# Side-chain swaps in an antibody Fv against UPF0102 protein A2Y40_02925

The target was UPF0102 protein A2Y40_02925 from unclassified Candidatus Margulisiibacteriota.

Target sequence: MTTISKNIGDSGELLASQYLTEKSYIIRETNYHSKYGEIDLIAQDADTLVFVEVKNYSKSNYISLYNAISKHKQQKIIRTAKKYLLDKQIADMPSRFDVVLFEEGHFIEHIEGAFFI

Starting Fv, numbered sequentially along each chain: VH: EVKLVESGGGLVQPGGSLKLSCAASGITFSWYAMSWVRQTPEKRLEWVAYISDDGDDTYYPDTVKGRFTISRDNAKNSLYLQMSSLRSEDTAMYYCARLLLLFRDVYVMDVWGAGTTVTVSS VL: DIQMTQSPSSLSASLGGKVTITCKASQDILKILAWYQHKPGKGPRLLIQYASSLLPDIPSRFTGSGSGRDYSFSISNLEPEDIAIYYCLQLRIPYTFGGGTQLEIK

Backbone model:
């Protein structure tokens, strides 16, 4: 047990994990890092592996909840996902990239298949 | 469906040794961390061991550290608990449990076996 | 180590009634807590995680709440199948369980 002392400020990850678990997803990884980038959550929806980006906005944040993930960030997520698949020796499992949106800790939307390789 | 079956319990004298096994089916076993938990005769539940999905990380409470060793064989879908230097207070029903990741390094025990009884008595 | 104080240790209630069990942690556990039901001859059954989140197959008459150090678990509309021992579990290693509550229905 090494790093759960952070305050509720990491609550986006916690909120998303709770949301996905309530939808019967299996959480595989949280905050997965590679030299290419990071993925907020890796989960499994039945036979599909799901790489999840979590956005949690505050009331003081004027940025639109639905802003698309930049192509640059998409590529970092894709490279990190490929490393995960290699490290876990996963060759034949369908996968997708999702976004889960929160505002002030309240669920807004789950966008399945938000982008593709 | 996920199923965990413990075996290897029995009667053993103080100072003795015993190895428990847990056979898993209905899951990709190598994807999950696992734990052993025991229920004492007083009906208290006590966690006794943790092992990561690949077997590289193990943790024990002070009450059993140095006496118990958790291990796994992912090719055989099997979890083990080697117990040595057994004491009367180790008498309990022993359960294996699958760990489901919630976030970071926090896990909940979502599936348990029905248990195997260990009695340490003269 | 985080100590969990569960009360009461036993209780008896009528069918259709409601009971409440509490757990107090020795420090803030940030709602990282689960509730279990344990019947003879079976392994414990996970009912609630995150202090209040019901597992999909668990009837809504089971509820959990709380924050900080103070957590509650309730069963409403008691049924005969609810006879069991109930435990809270704080989910930071080293895991520690509450002492358990034996529920009986009179």
């Amino acid at each position: 047990m090494t790093t759960i002392s952070k305050n509720i400020g990491d609550s986006g990850e916690l909120l998303a994990s709770q949301y996905l678990t309530e939808k019967s997803y299996i959480i595989r990884e949280t905050n997965y890092h590679s030299k290419y980038g990071e993925i907020d959550l890796i989960a499994q929806d039945a036979d599909t592996l799901v790489f999840v980006e979590v956005k949690n906005y505050s009331k003081s944040n004027y940025i639109s909840l639905y802003n698309a993930i930049s192509k640059h960030k998409q590529q970092k997520i894709i490279r990190t996902a490929k490393k995960y698949l290699l490290d876990k020796q996963i060759a034949d499992m369908p996968s997708r990239f999702d976004v889960v949106l929160f505002e002030e800790g309240h669920f807004i939307e789950h966008i399945e298949g938000a982008f593709f390789i | 469906e996920v199923k965990l079956v413990e075996s290897g319990g029995g009667l053993v004298q103080p100072g003795g040794s015993l190895k428990l096994s847990c056979a898993a089916s209905g899951i990709t076993f190598s994807w999950y961390a696992m734990s052993w938990v025991r229920q004492t005769p007083e009906k208290r539940l006590e966690w006794v061991a943790y092992i990561s999905d690949d077997g590289d990380d193990t943790y024990y409470p002070d009450t059993v550290k140095g006496r118990f060793t958790i291990s796994r064989d992912n090719a055989k879908n099997s979890l083990y608990l080697q117990m040595s230097s057994l004491r009367s207070e180790d008498t309990a029903m022993y359960y294996c449990a699958r760990l489901l990741l919630l976030f970071r390094d926090v896990y909940v025990m979502d599936v348990w076996g029905a248990g195997t009884t260990v009695t340490v008595s003269s | 180590d985080i100590q969990m104080t569960q009360s009461p240790s036993s209780l008896s209630a009528s069918l259709g009634g409601k009971v409440t069990i509490t757990c107090k942690a020795s420090q803030d556990i940030l709602k990282i807590l689960a509730w279990y039901q344990h019947k003879p001859g079976k392994g414990p059954r996970l009912l609630i995680q995150y202090a209040s989140s019901l597992l999909p197959d668990i009837p809504s008459r089971f509820t959990g709440s709380g924050s900080g150090r103070d957590y509650s678990f309730s069963i409403s509309n008691l049924e005969p199948e609810d006879i069991a021992i109930y435990y809270c579990l704080q989910l930071r290693i080293p895991y520690t369980f509450g002492g358990g509550t034996q529920l009986e229905i009179k």

All structures and outcomes were computed from predicted complexes and their interfaces, not measured.

## Heavy V106M/light I93Y

Heavy V106 in CDR-H3, which had no consistent target contact, became methionine, and light I93 in CDR-L3, which rested against target M1, became tyrosine. The variant was a poorer predicted binder, and the starting design remained the parent. Its placement on the target was uncertain, so no contacts showed whether either larger side chain was responsible.

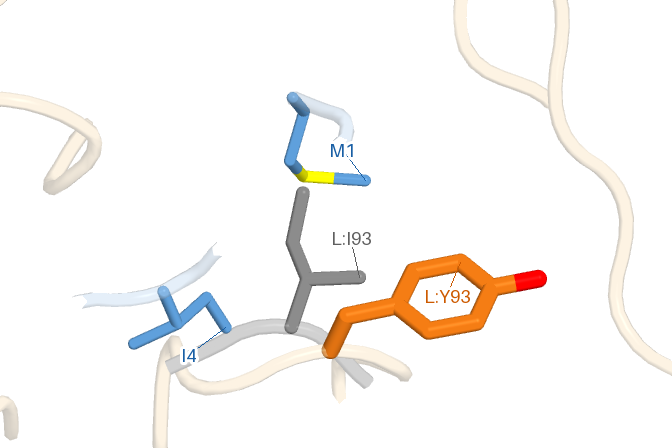
Light I93Y with target M1 and I4, showing the old side chain in gray, the new one in orange and target residues in blue. Here and below, any dashes link polar atoms that lie close in one sampled model; the text counts only contacts that most of the models share.

## Heavy L102G/light R92L

Glycine replaced heavy L102 in CDR-H3, whose backbone hydrogen-bonded to target S17, and leucine replaced light R92 in CDR-L3, which lay against target I4. The modelled interaction became much weaker. No reliable binding arrangement emerged. Glycine can form the same backbone bond but may have loosened the loop, although its effect was not isolated.

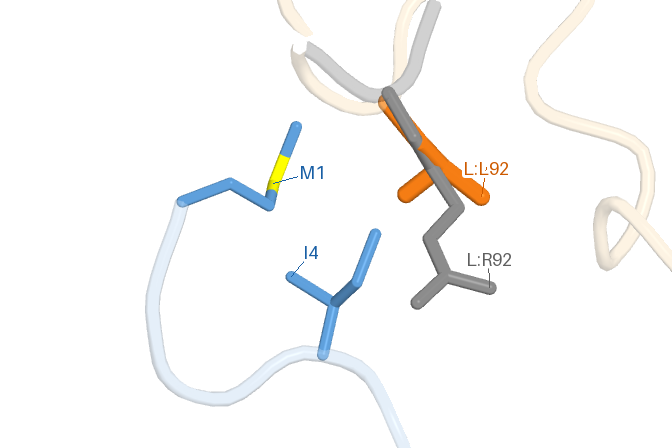
Light R92L, superimposed on the parent's pose, with target M1 and I4.

## Light K31N/R92T

Light K31 in CDR-L1, without a stable target partner, became asparagine, while light R92, the neighbor of target I4, became threonine. This variant was a better predicted binder and became the parent.

Light T92 still touched target I4, and light N31 remained unengaged. Elsewhere, light L30 gained contact with target I4, and heavy D105 gained packing and hydrogen bonding with target T2. Replacing two long, positively charged side chains may have let the target's N-terminus settle closer, but neither swap could be credited alone.

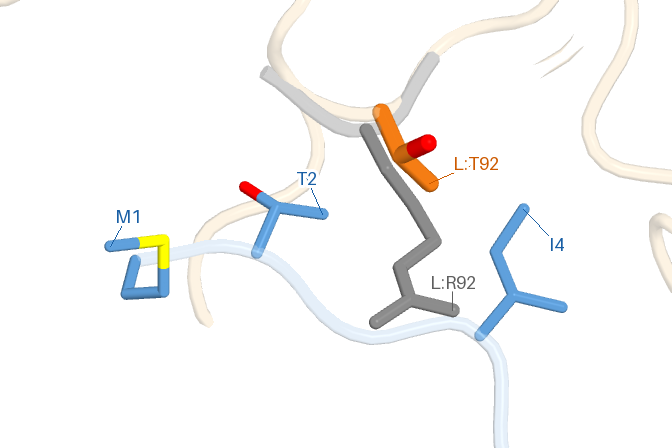
Light R92T with target M1, T2 and I4.

## Light D28G/L91H

Light D28 in CDR-L1, which only grazed target I4, was swapped for glycine, and light L91 in CDR-L3, with no regular target contact, for histidine. The result was a far poorer predicted binder than the new parent. The complex was poorly defined, and the parent's contacts did not explain the loss. An indirect change in loop shape was one possibility.

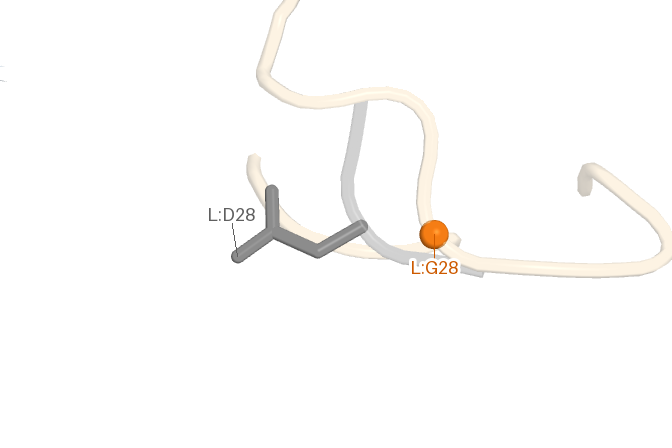
Light D28G, with no target residue near enough to be drawn.

## Heavy L101Y/light P56T

Heavy L101 in CDR-H3 sat against the target strand residues I27 and E29, while light P56 in CDR-L2 brushed target S24. With tyrosine and threonine in their respective places, the modelled interaction got much weaker. New contacts could not be assigned reliably. The aromatic ring may have fitted the strand poorly, or losing proline may have relaxed CDR-L2.

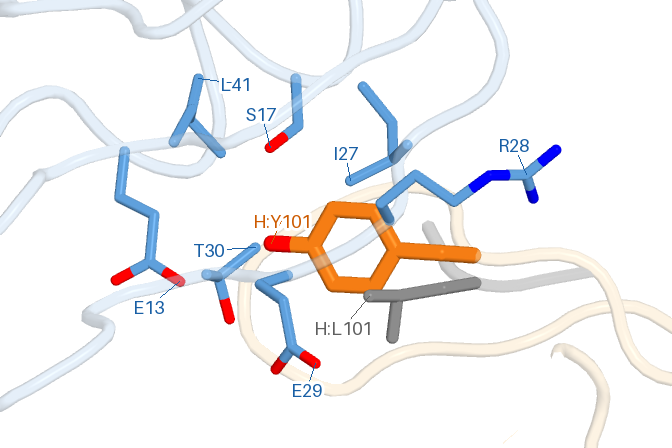
Heavy L101Y, overlaid on the parent's pose, with target E13, S17, I27, R28, E29, T30 and L41.

## Heavy F103L/light T92N

Leucine replaced heavy F103 in CDR-H3, which packed against target I8 and L14, and asparagine replaced light T92 beside target I4. Together they made a much poorer predicted binder. Its position on the target was unresolved. Both swaps reduced the nonpolar surface offered to these aliphatic residues, a plausible reason for the decline.

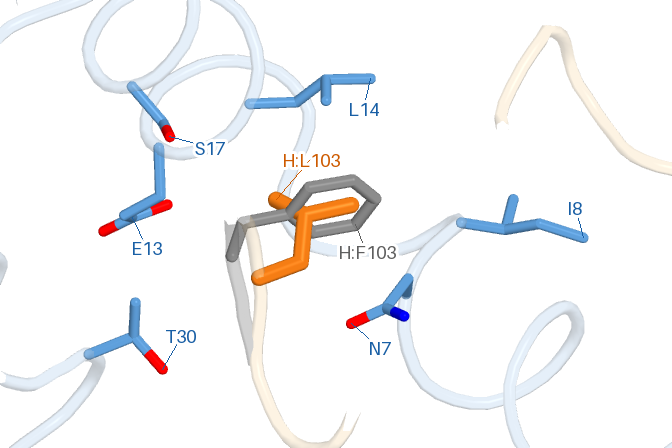
Heavy F103L with target N7, I8, E13, L14, S17 and T30.

## Heavy L101W/light Y50T

Heavy L101, against target I27 and E29, became tryptophan. Light Y50 in CDR-L2, which lay over the target helix residues L14 and Q18, became threonine. The modelled interaction grew far weaker, and the Fv could not be placed with confidence. Tryptophan may have been too bulky for the strand, or threonine too short to cover the helix.

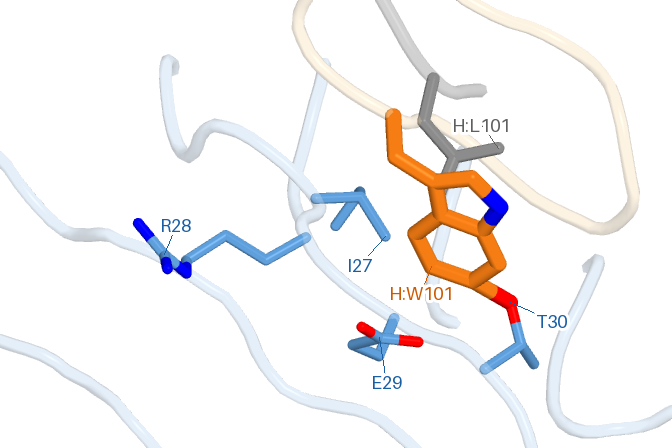
Heavy L101W with target I27, R28, E29 and T30.

## Light Y50E/T92L

This variant put glutamate in place of light Y50, which touched target L14 and Q18, and leucine in place of light T92, which touched target I4. It was a much poorer predicted binder, with no dependable geometry. A carboxylate probably suited neither the nonpolar target L14 nor a helix carrying target E13 and E22, though the leucine swap may also have contributed.

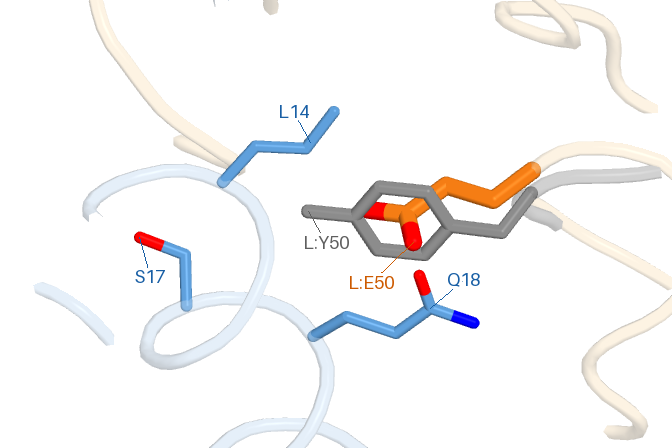
Light Y50E, superimposed on the parent's pose, with target L14, S17 and Q18.

## Heavy R104L/D105Q

In CDR-H3, heavy R104 touched target I8, formed a salt bridge with target E13 and made a backbone hydrogen bond to target T30. Heavy D105 contacted target M1 and T2 and hydrogen-bonded to the latter, including its backbone. Swapping them for leucine and glutamine made the modelled interaction much weaker.

Heavy L104 kept only the backbone bond, which needs no particular side chain, and heavy Q105 found no lasting partner. The combined loss of packing and polar contacts probably accounted for the decline, without singling out any one bond.

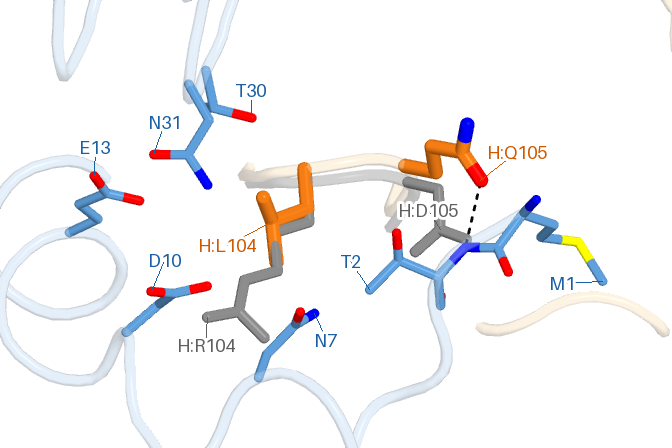
Heavy R104L/D105Q with target M1, T2, N7, D10, E13, T30 and N31.

## Heavy D105I/light Q49S

Isoleucine replaced heavy D105, the partner of target M1 and T2, and serine replaced the framework residue light Q49, which skimmed target T21. A far poorer predicted binder resulted. Its contacts were uncertain, but an isoleucine side chain cannot accept hydrogen bonds and may have released the target's N-terminus. A framework effect could not be excluded.

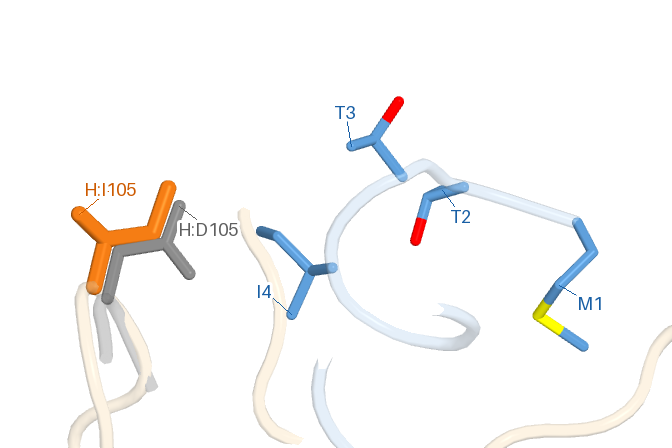
Heavy D105I with target M1, T2, T3 and I4.

## Heavy L101T/light Y50K

Heavy L101, on target I27 and E29, was shortened to threonine, and light Y50, on target L14 and Q18, became lysine. The modelled interaction was much weaker, and no trustworthy complex was obtained. Lost nonpolar packing at either site may have outweighed any attraction between lysine and the glutamates of the target helix.

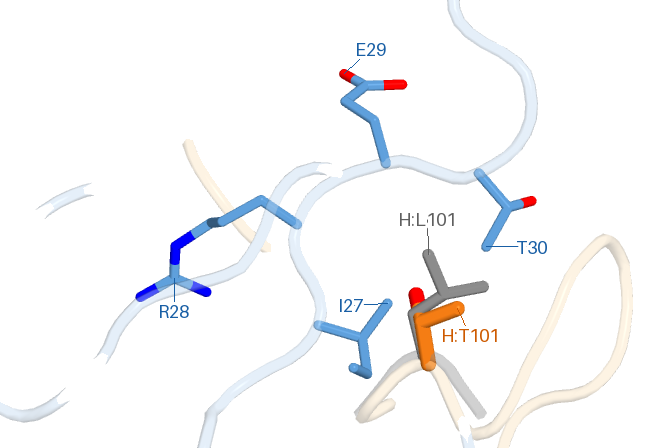
Heavy L101T, overlaid on the parent's pose, with target I27, R28, E29 and T30.

## Heavy F103G/light Y50L

Glycine replaced heavy F103, which contacted target I8 and L14, and leucine replaced light Y50, which contacted target L14 and Q18. The variant proved a much poorer predicted binder.

Light L50 retained both partners, whereas heavy G103 lost its packing and only grazed target S17 and T30. Heavy D105 also let go of target T2. New contacts formed between heavy W31 and target Q44, heavy R104 and target N31, and light I32 and target I8, but did not compensate. The missing phenyl ring was the likelier cause, though it was not tested alone.

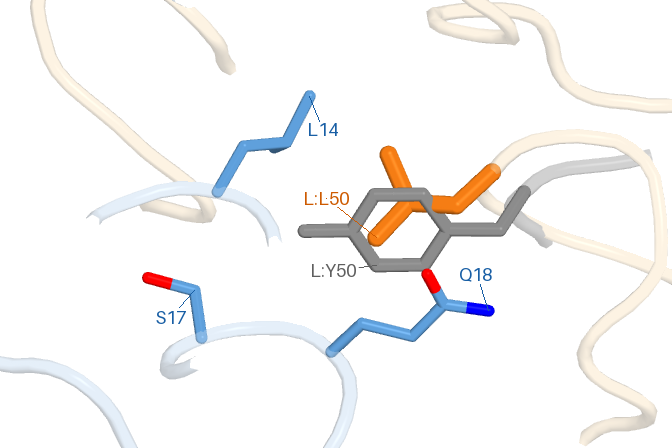
Light Y50L with target L14, S17 and Q18.

## Heavy Y32W/L101N

Heavy Y32 in CDR-H1, which hydrogen-bonded to target R28, became tryptophan, and heavy L101, against target I27 and E29, became asparagine. The modelled interaction got far weaker. The binding mode was unclear, but removing the tyrosine hydroxyl or setting a polar amide beside target I27 could each have loosened the hold on this strand.

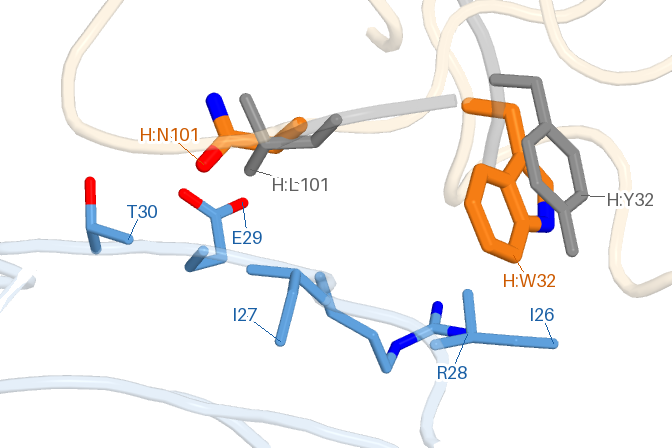
Heavy Y32W/L101N with target I26, I27, R28, E29 and T30.

## Heavy Y32E/light I29G

Glutamate replaced heavy Y32, the hydrogen-bond partner of target R28, and glycine replaced light I29 in CDR-L1, which leaned on target I4. The pair gave a better predicted binder and was kept.

Heavy E32 formed a salt bridge with target R28, while light G29 had no persistent contact. Heavy F103 gained packing against target E13. Lost were the heavy R104 salt bridge to target E13, the heavy L102 backbone bond to target S17 and the heavy D105 bond to the target T2 backbone. The new charge pair plausibly helped offset these losses, although the glycine's contribution could not be separated.

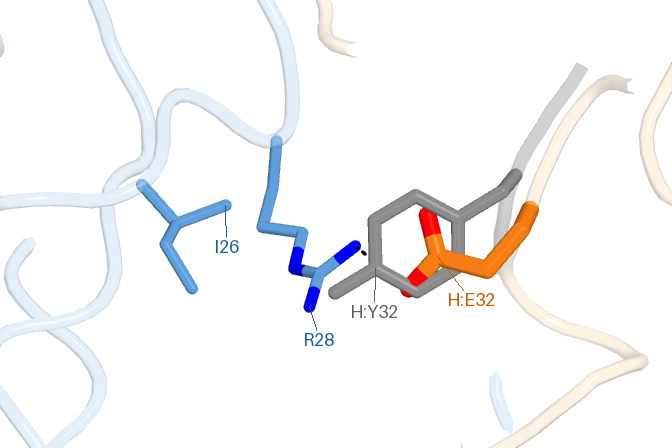
Heavy Y32E with target I26 and R28.

## Heavy Y32E with light I29G/K31N/R92T

The best design carried these four swaps and was a far better predicted binder than the starting Fv. Its interface was modelled with moderate confidence.

Final Fv: VH: EVKLVESGGGLVQPGGSLKLSCAASGITFSWEAMSWVRQTPEKRLEWVAYISDDGDDTYYPDTVKGRFTISRDNAKNSLYLQMSSLRSEDTAMYYCARLLLLFRDVYVMDVWGAGTTVTVSS VL: DIQMTQSPSSLSASLGGKVTITCKASQDGLNILAWYQHKPGKGPRLLIQYASSLLPDIPSRFTGSGSGRDYSFSISNLEPEDIAIYYCLQLTIPYTFGGGTQLEIK

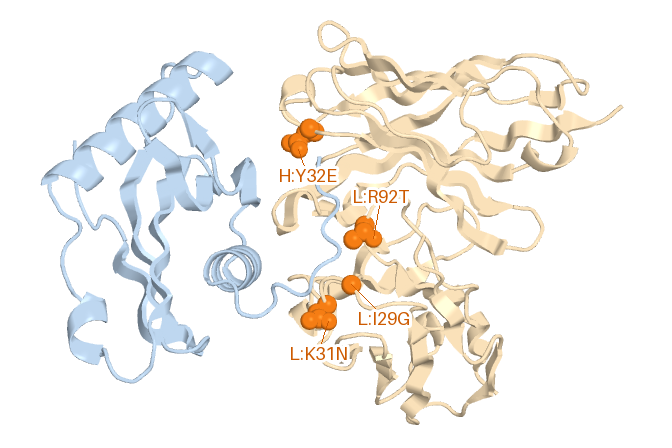
The final complex, with the target in pale blue, the binder in pale orange and side chains that differ from the start as orange spheres.

The predictions favored nonpolar packing flanked by polar partners. Leucine at heavy 101 lay along the target strand from I27 to E29, phenylalanine at heavy 103 covered target I8, E13 and L14, and tyrosine at light 50 followed the target helix over L14, S17, Q18 and T21. Light L30 added packing against target I4 and I8, light I32 against target L14, and heavy W31 against target I90.

Acidic side chains suited the target's basic residues, with heavy E32 paired to target R28 and heavy D53 to target K88. The small hydroxyl side chain of light S53 hydrogen-bonded to target Q18 and E22, though neither it nor heavy D53 was varied. Heavy R104 touched target I4 and kept its backbone bond to target T30, while its salt bridge appeared dispensable. Shorter, neutral polar residues were favored jointly at light 31 and 92.

The predictions disfavored every variant that replaced heavy L101, heavy F103, heavy D105 or light Y50, as well as those carrying heavy L102G or light D28G/L91H. Because all swaps came in pairs, these were cautions about combinations rather than rules for single residues. Overall, the models favored preserving the hydrophobic center of CDR-H3 and the CDR-L2 tyrosine while offering target R28 a carboxylate.